# Redesigning a minibinder against septicolysin

The target was septicolysin from Acetobacter, possibly a single domain of it: MKLAEALVLRGDLQKRQGQLHARIKRNTLVQEGEHPAEDPNALLTQYEESALELRTLICAINHTNAHTPFESGTMTDALAERDRLRALVSVVQDIASAATVTRAAQTRSEIRFVPTMNVAALQKKADKLSRDLRDLDVKIQSANWTVDLMTL

The starting design was a 69-residue minibinder: SDFEEEMLEFFNDRFGDSGDEKLYNDALDLARAVLEKAREDGDEEEAIEKAFMAFKIEVIEYLQDEGLF

This is the structural model for those sequences.
């Protein structure tokens, strides 16, 4: 299967585990004289089997990412760079918002607030980081479609 | 469109009423960028499939990073 298909399957298995977990919890207690709608022990067995399946898939995905060339490194390096860009975009946007002076804030206080950072420059920095992030993420998604999942 | 409706259905299935609008819009913007790029060199149907898969992966990876299974 393609790496993209494996990544979606991982998500589907995780969702199924969440559903099994909720079904088990709903069946752990019943009113005296009643029976659970589903056997919680059988559901727990299904959960344990899905956990092994998920672990196998995670190992295959991580192995594939570590051994797939991407630009000057590997897919693992590219995913780390995407994480760096995501964090920077989030932080710079939050800083720009925090530094923005509003008329409501000025009129509620006899003490005047002034910015110590250039909000327009922060917004431009966030815009550039966002473009770099999107460009990288498009390349990563394209690679997800062209790379076959390595079986262990 | 059917494309955007399918993405919204996928997102709501994972987040229910607690969905983050910013995450949805960011994942949608990625999917549109993937679609635009894939149309340059591919079949329209294949490009739509790639874009939808990019949306799914982005949402799934956010859930994993936040521990929100």

All structures, and whether each change helped or hurt binding, were computed predictions that no measurement confirmed.

Residues below belong to the binder unless labelled as the target's. Helix 3 supplied most of the starting interface. Its Met53, Lys56, Ile57 and Ile60 covered a patch around target Ala4, Leu7, Val8 and Gly11, while Glu58 and Glu61 formed salt bridges with target Arg86 and Arg82, respectively. Helix 2 lay along the target's stretch from Arg134 to Gln141, and helix 1 met target Asp12 and Lys15. Each trial made one or more swaps in the incumbent, the best design so far.

1. R14F/K22E replaced Arg14, which paired with target Asp12 but lay against the like-charged target Lys15, and Lys22, which grazed target Gln93. The variant scored level with the incumbent and was set aside. Phe14 rested on target Lys15, and Glu22 had no lasting contact. Relief from repulsion may have offset the lost salt bridge.

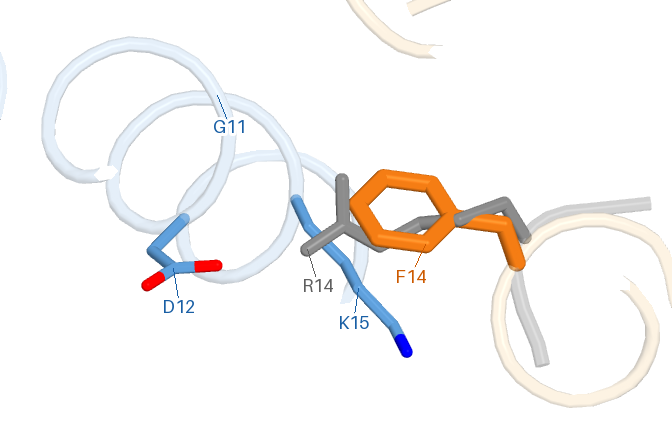
R14F beside target Gly11, Asp12 and Lys15, with the old side chain gray, the new one orange and target residues blue. In every panel, a dashed line is a polar contact in that particular model; the description keeps to bonds found in a majority of the models.

2. D13N/A54R/E61Y changed Asp13 and Glu61, the charge partners of target Lys15 and Arg82, and Ala54, which sat against target Gln141. The result scored far below the incumbent, and no reliable binding pose emerged. Removing salt bridges and crowding an alanine's space with arginine were both plausible causes.

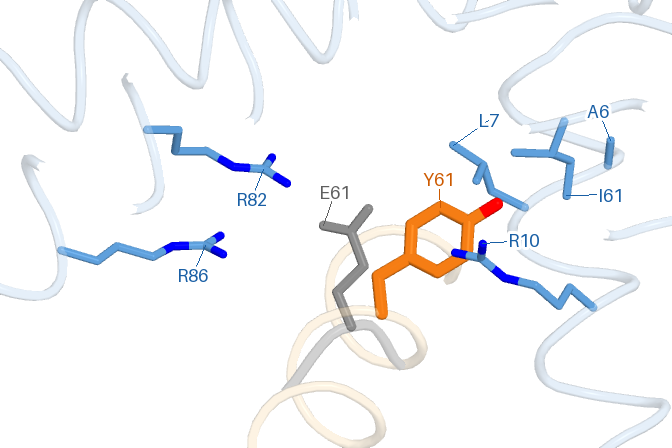
E61Y, overlaid on the earlier pose, among target Ala6, Leu7, Arg10, Ile61, Arg82 and Arg86.

3. K56G removed a helix 3 side chain that leaned on target Val8. This single swap scored far below the incumbent, leaving the binder's placement uncertain. Lysine's long carbon stem can serve as a nonpolar surface, and glycine probably both removed that packing and loosened the helix.

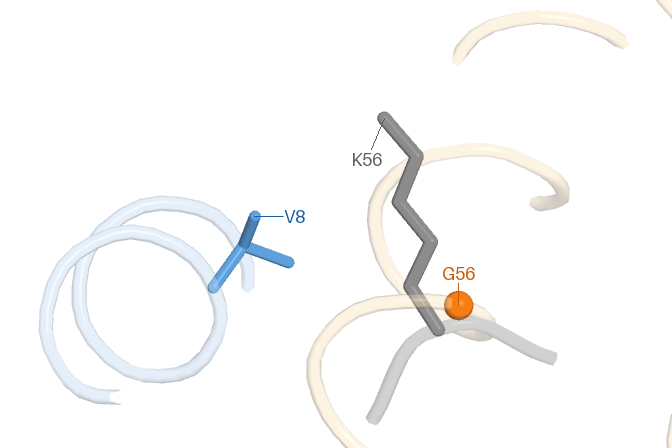
K56G, overlaid on the earlier pose, next to target Val8.

4. E58R reversed the charge of Glu58, which bridged to target Arg86 but also sat near the negative target Asp137. The variant scored above the incumbent and replaced it. Arg58 now faced a like charge in target Arg86, while Leu30 gained contact with target Arg134. Ending the repulsion from target Asp137 may have outweighed losing the bridge, a reason to consider all of a charge's neighbours.

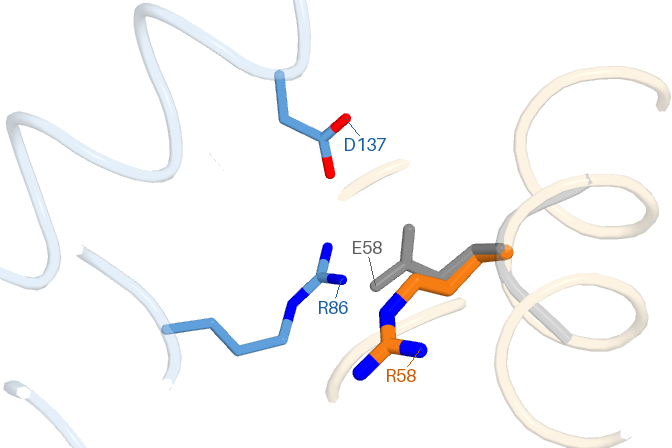
E58R with target Arg86 and Asp137.

5. L30I/E49N/I60V altered Leu30, lying against target Arg134, Asp137 and Gln141; Glu49, against target Trp145; and Ile60, against target Val8 and Gly11. Together they scored far below the incumbent. Ile30 traded target Arg134 for Val138, Asn49 only brushed target Trp145, and Val60 lost target Val8. Thinner packing may have hurt, and all three new residues generally favor helices less.

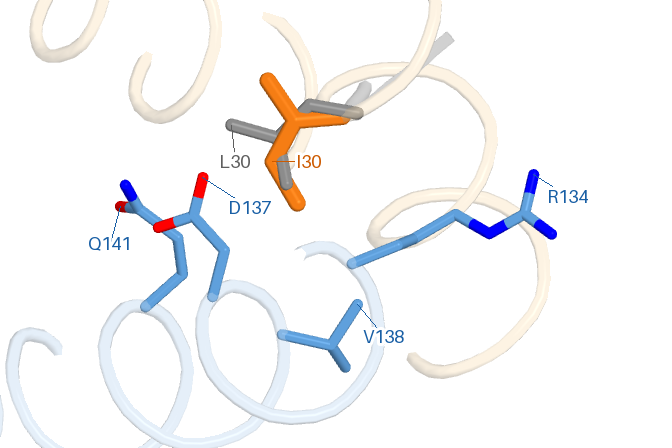
L30I among target Arg134, Asp137, Val138 and Gln141.

6. R14K/A54L/F69Y changed Arg14, beside target Asp12 and Lys15; Ala54, on target Gln141; and the terminal Phe69, on target Gln14. This design scored far below the incumbent and could not be placed with confidence. As in trial 2, a larger residue at position 54 may have lacked room, though neither trial isolated it.

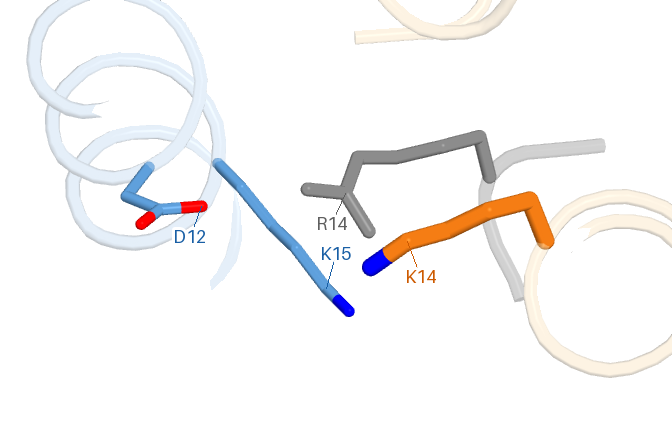
R14K near target Asp12 and Lys15.

7. R58W put an uncharged ring system in place of Arg58, a neighbour of target Arg86. It scored on a par with the incumbent, so arginine stayed. Trp58 only skimmed target Arg86 and Asp137. That a neutral residue did as well suggested that trial 4 had gained more from removing glutamate than from adding a positive charge.

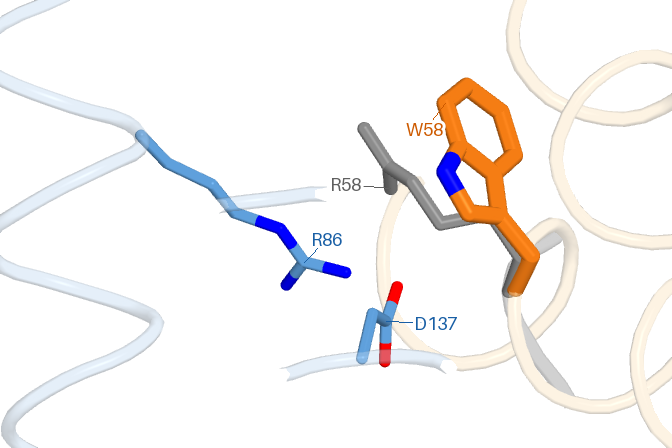
R58W with target Arg86 and Asp137.

8. R14F/K22E returned, now alongside Arg58. Arg14 still met target Asp12 and Lys15, while Lys22 had no stable partner on the target. Again the pair scored about even with the incumbent and was not kept. Phe14 lay on target Lys15 without the salt bridge, and Glu22 stayed clear, consistent with the same balanced trade.

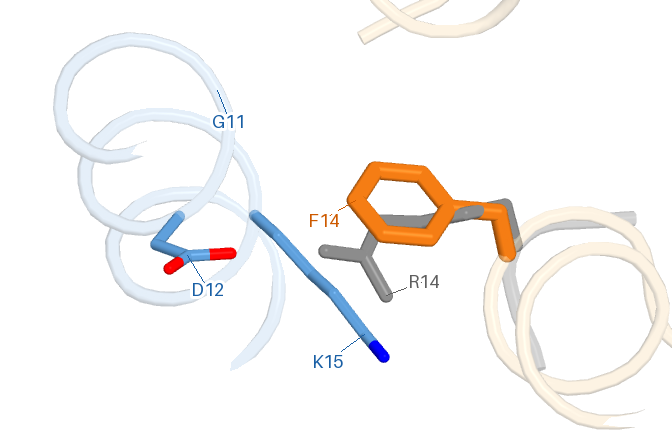
R14F beside target Gly11, Asp12 and Lys15.

9. A33E/K50F/I57M replaced Ala33, lightly touching target Arg134 and Val138; Lys50, on target Trp145; and Ile57, on target Ala4 and Leu7. The combination scored far below the incumbent, with no dependable pose. Flexible methionine may have fitted the nonpolar patch less well than isoleucine, but either companion swap could have been responsible.

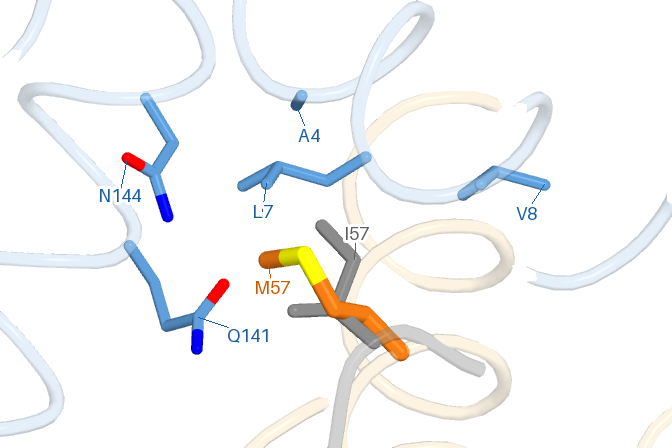
I57M among target Ala4, Leu7, Val8, Gln141 and Asn144.

10. K37E/K50Q/F69L changed residues resting on target Val138, Trp145 and Gln14, respectively. Scoring above the incumbent, all three were carried forward. Each kept its partner, Leu69 also reached target Lys15, Leu30 picked up target Val138, and Glu46 gained packing and a hydrogen bond with target Trp145. These additions, or shedding positive charge near an arginine-rich site, may have helped, but no single swap could be credited.

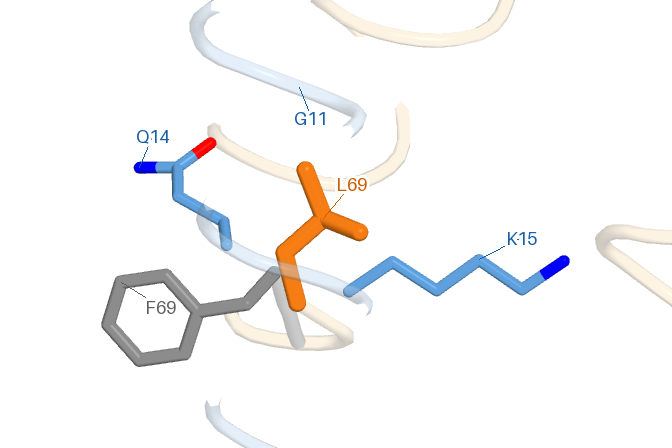
F69L near target Gly11, Gln14 and Lys15.

11. E46P/M53A replaced Glu46, hydrogen-bonded to target Trp145, and Met53, which spanned target Ala4, Glu5, Val8 and Trp145. The variant scored much like the incumbent, which remained. Pro46 hardly reached target Trp145, and Ala53 kept only that partner. Although Ile57 gained target Val8, the contacts did not explain why the losses cost so little.

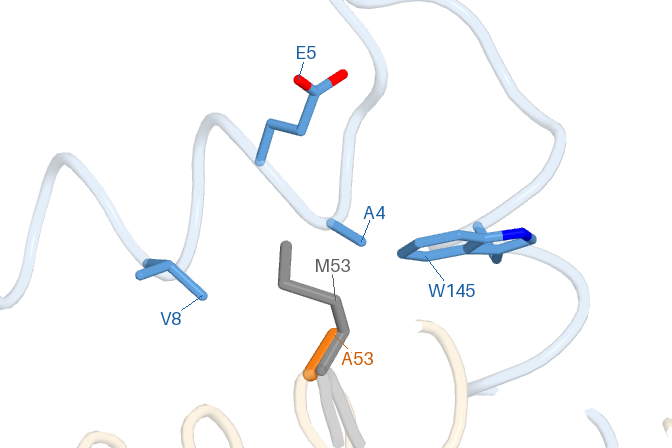
M53A with target Ala4, Glu5, Val8 and Trp145.

12. D13Q/E49W/I57Q changed Asp13, paired with target Lys15; Glu49, on target Trp145; and Ile57, on target Ala4 and Leu7. It scored far below the incumbent, and no trustworthy complex was predicted. A polar amide at position 57 was one suspect, since burying it against nonpolar groups would cost hydrogen bonds to water.

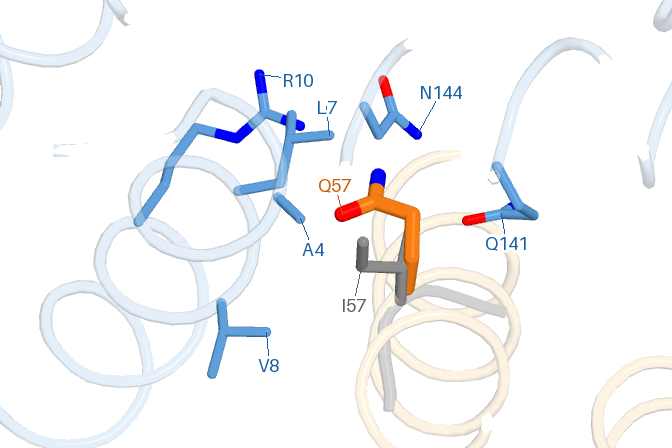
I57Q, overlaid on the earlier pose, among target Ala4, Leu7, Val8, Arg10, Gln141 and Asn144.

13. L8R/Q50E/L69F altered Leu8, which had no lasting target contact; Gln50, on target Trp145; and Leu69, on target Gln14 and Lys15. Scoring neither clearly above nor below the incumbent, it was dropped. Arg8 stayed off the interface, Glu50 kept target Trp145, and Phe69 retained only target Gln14. Position 50 seemed able to pack there whatever its charge.

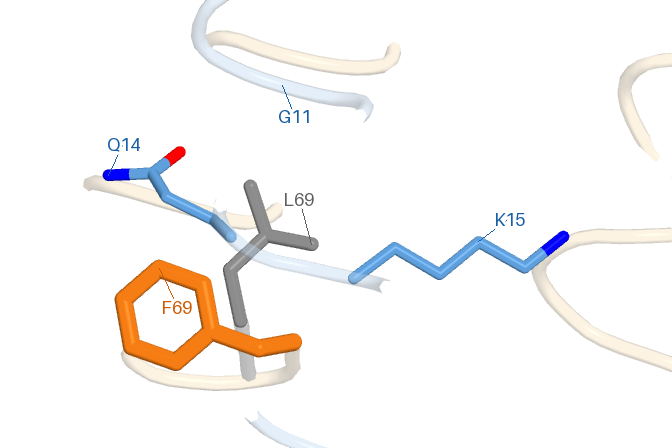
L69F near target Gly11, Gln14 and Lys15.

14. D13Y/E61D/Q64L changed Asp13 and Glu61, bridged to target Lys15 and Arg82, and Gln64, hydrogen-bonded to target Arg10 and Gln14. The trio scored far below the incumbent and yielded no convincing pose. Leucine's side chain cannot hydrogen-bond, tyrosine lacks the charge and aspartate has less reach than glutamate, so several polar links may have failed together.

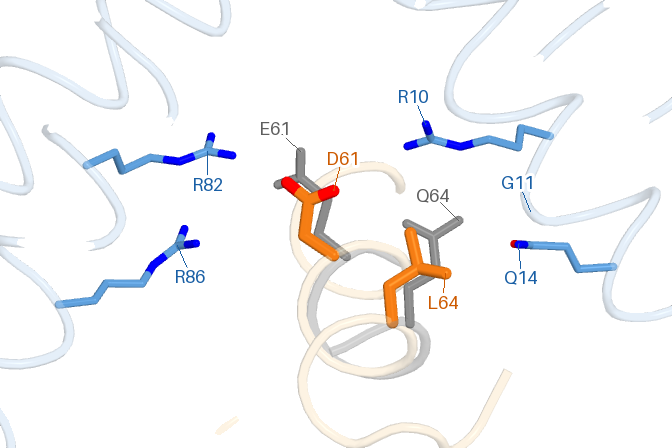
Q64L/E61D, overlaid on the earlier pose, with target Arg10, Gly11, Gln14, Arg82 and Arg86.

15. Q50D/I57V shortened Gln50, on target Trp145, and Ile57, on target Ala4 and Leu7. These swaps scored far below the incumbent, with the binding arrangement unresolved. Both side chains may have fallen short of their partners, and aspartate may have weakened helix 3. Ile57 again looked sensitive, without having been changed alone.

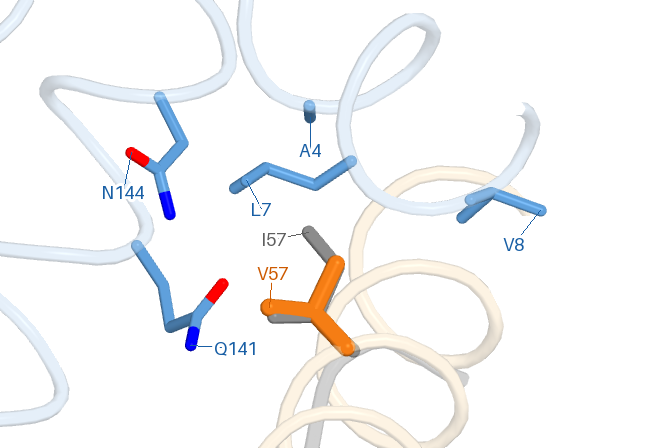
I57V among target Ala4, Leu7, Val8, Gln141 and Asn144.

16. R14F/F15M replaced Arg14, beside target Asp12 and Lys15, and Phe15, which had no regular target contact. The pair scored above the incumbent and took over. Phe14 met target Lys15 through packing and a backbone hydrogen bond, and Asp26 gained a salt bridge to target Arg134. Asp13 lost its bridge, and Leu30 lost target Val138. Met15 made no lasting contact, but since R14F had brought no gain alongside K22E, it may have helped by adjusting how the helices sat.

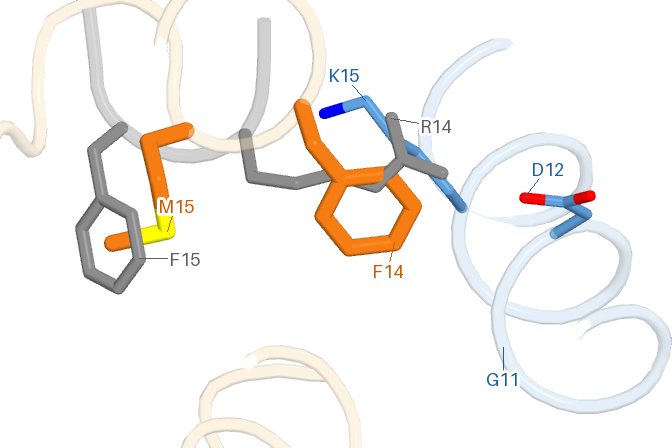
R14F/F15M beside target Gly11, Asp12 and Lys15.

17. E49A trimmed Glu49, which lay against target Trp145. The variant scored level with the incumbent and was not adopted. Ala49 still touched the ring, suggesting that this contact needed only the base of the side chain.

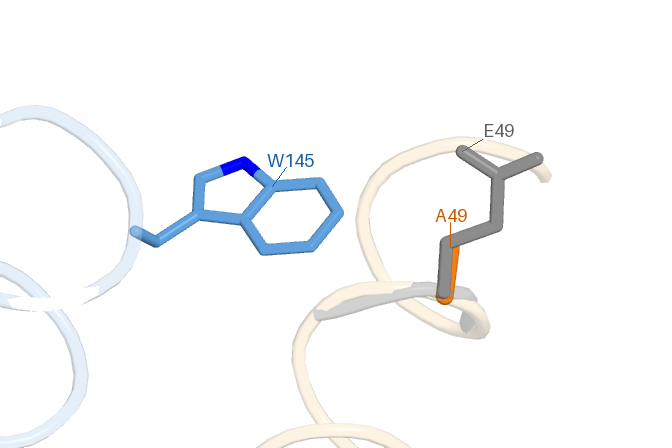
E49A next to target Trp145.

18. R58F/L69K changed Arg58, near target Arg86, and Leu69, on target Gln14 and Lys15. The result scored far below the incumbent. Phe58 grazed target Arg86 and Asp137, Lys69 held no stable contact, and Asp26 lost its bridge to target Arg134. Since position 58 had tolerated tryptophan, the likelier cause was Lys69, perhaps repelled by target Lys15.

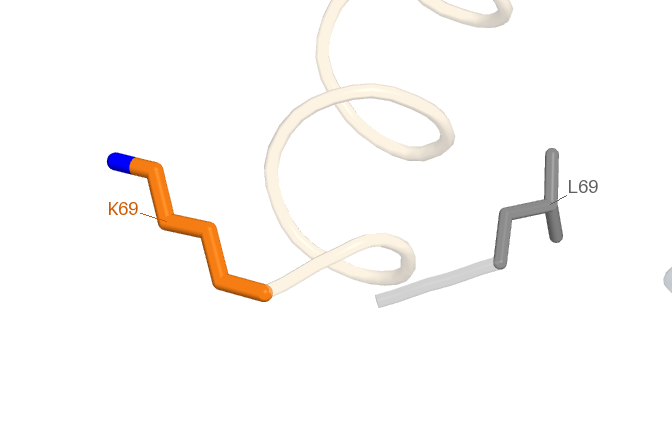
L69K, with the old binder overlaid on the new pose and no target residue near enough to draw.

The best design came from trial 16, carried R14F/F15M/K37E/K50Q/E58R/F69L, and scored far above the start with a confidently predicted interface: SDFEEEMLEFFNDFMGDSGDEKLYNDALDLARAVLEEAREDGDEEEAIEQAFMAFKIRVIEYLQDEGLL

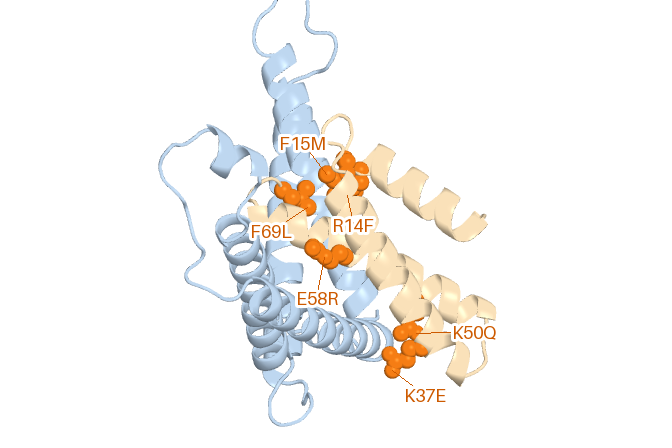
The final complex, with the target pale blue, the binder pale orange and side chains that differ from the start as orange spheres.

Against this target, the predictions favored a well-formed helix 3 presenting Ile57, Ile60 and the stem of Lys56 to target Ala4, Leu7, Val8 and Gly11. Beside them, the best design kept Glu61 paired with target Arg82, Gln64 hydrogen-bonded to target Arg10 and Gln14, and nonpolar Leu30 and Val34 against target Gln141. The predictions preferred arginine or tryptophan to glutamate at position 58, near target Asp137. They also favored a nonpolar residue at 69, Phe14 together with Met15, and Glu37 with Gln50 and Leu69 as a set. Around target Trp145, positions 46, 49 and 53 tolerated some trimming.

The clearest thing to avoid was glycine at 56. The predictions also disfavored designs with bulk at 54, replacements for Ile57, valine at 60, lysine at 69 or disrupted polar contacts at 61 and 64, though each of those cautions rested on swaps made in combination.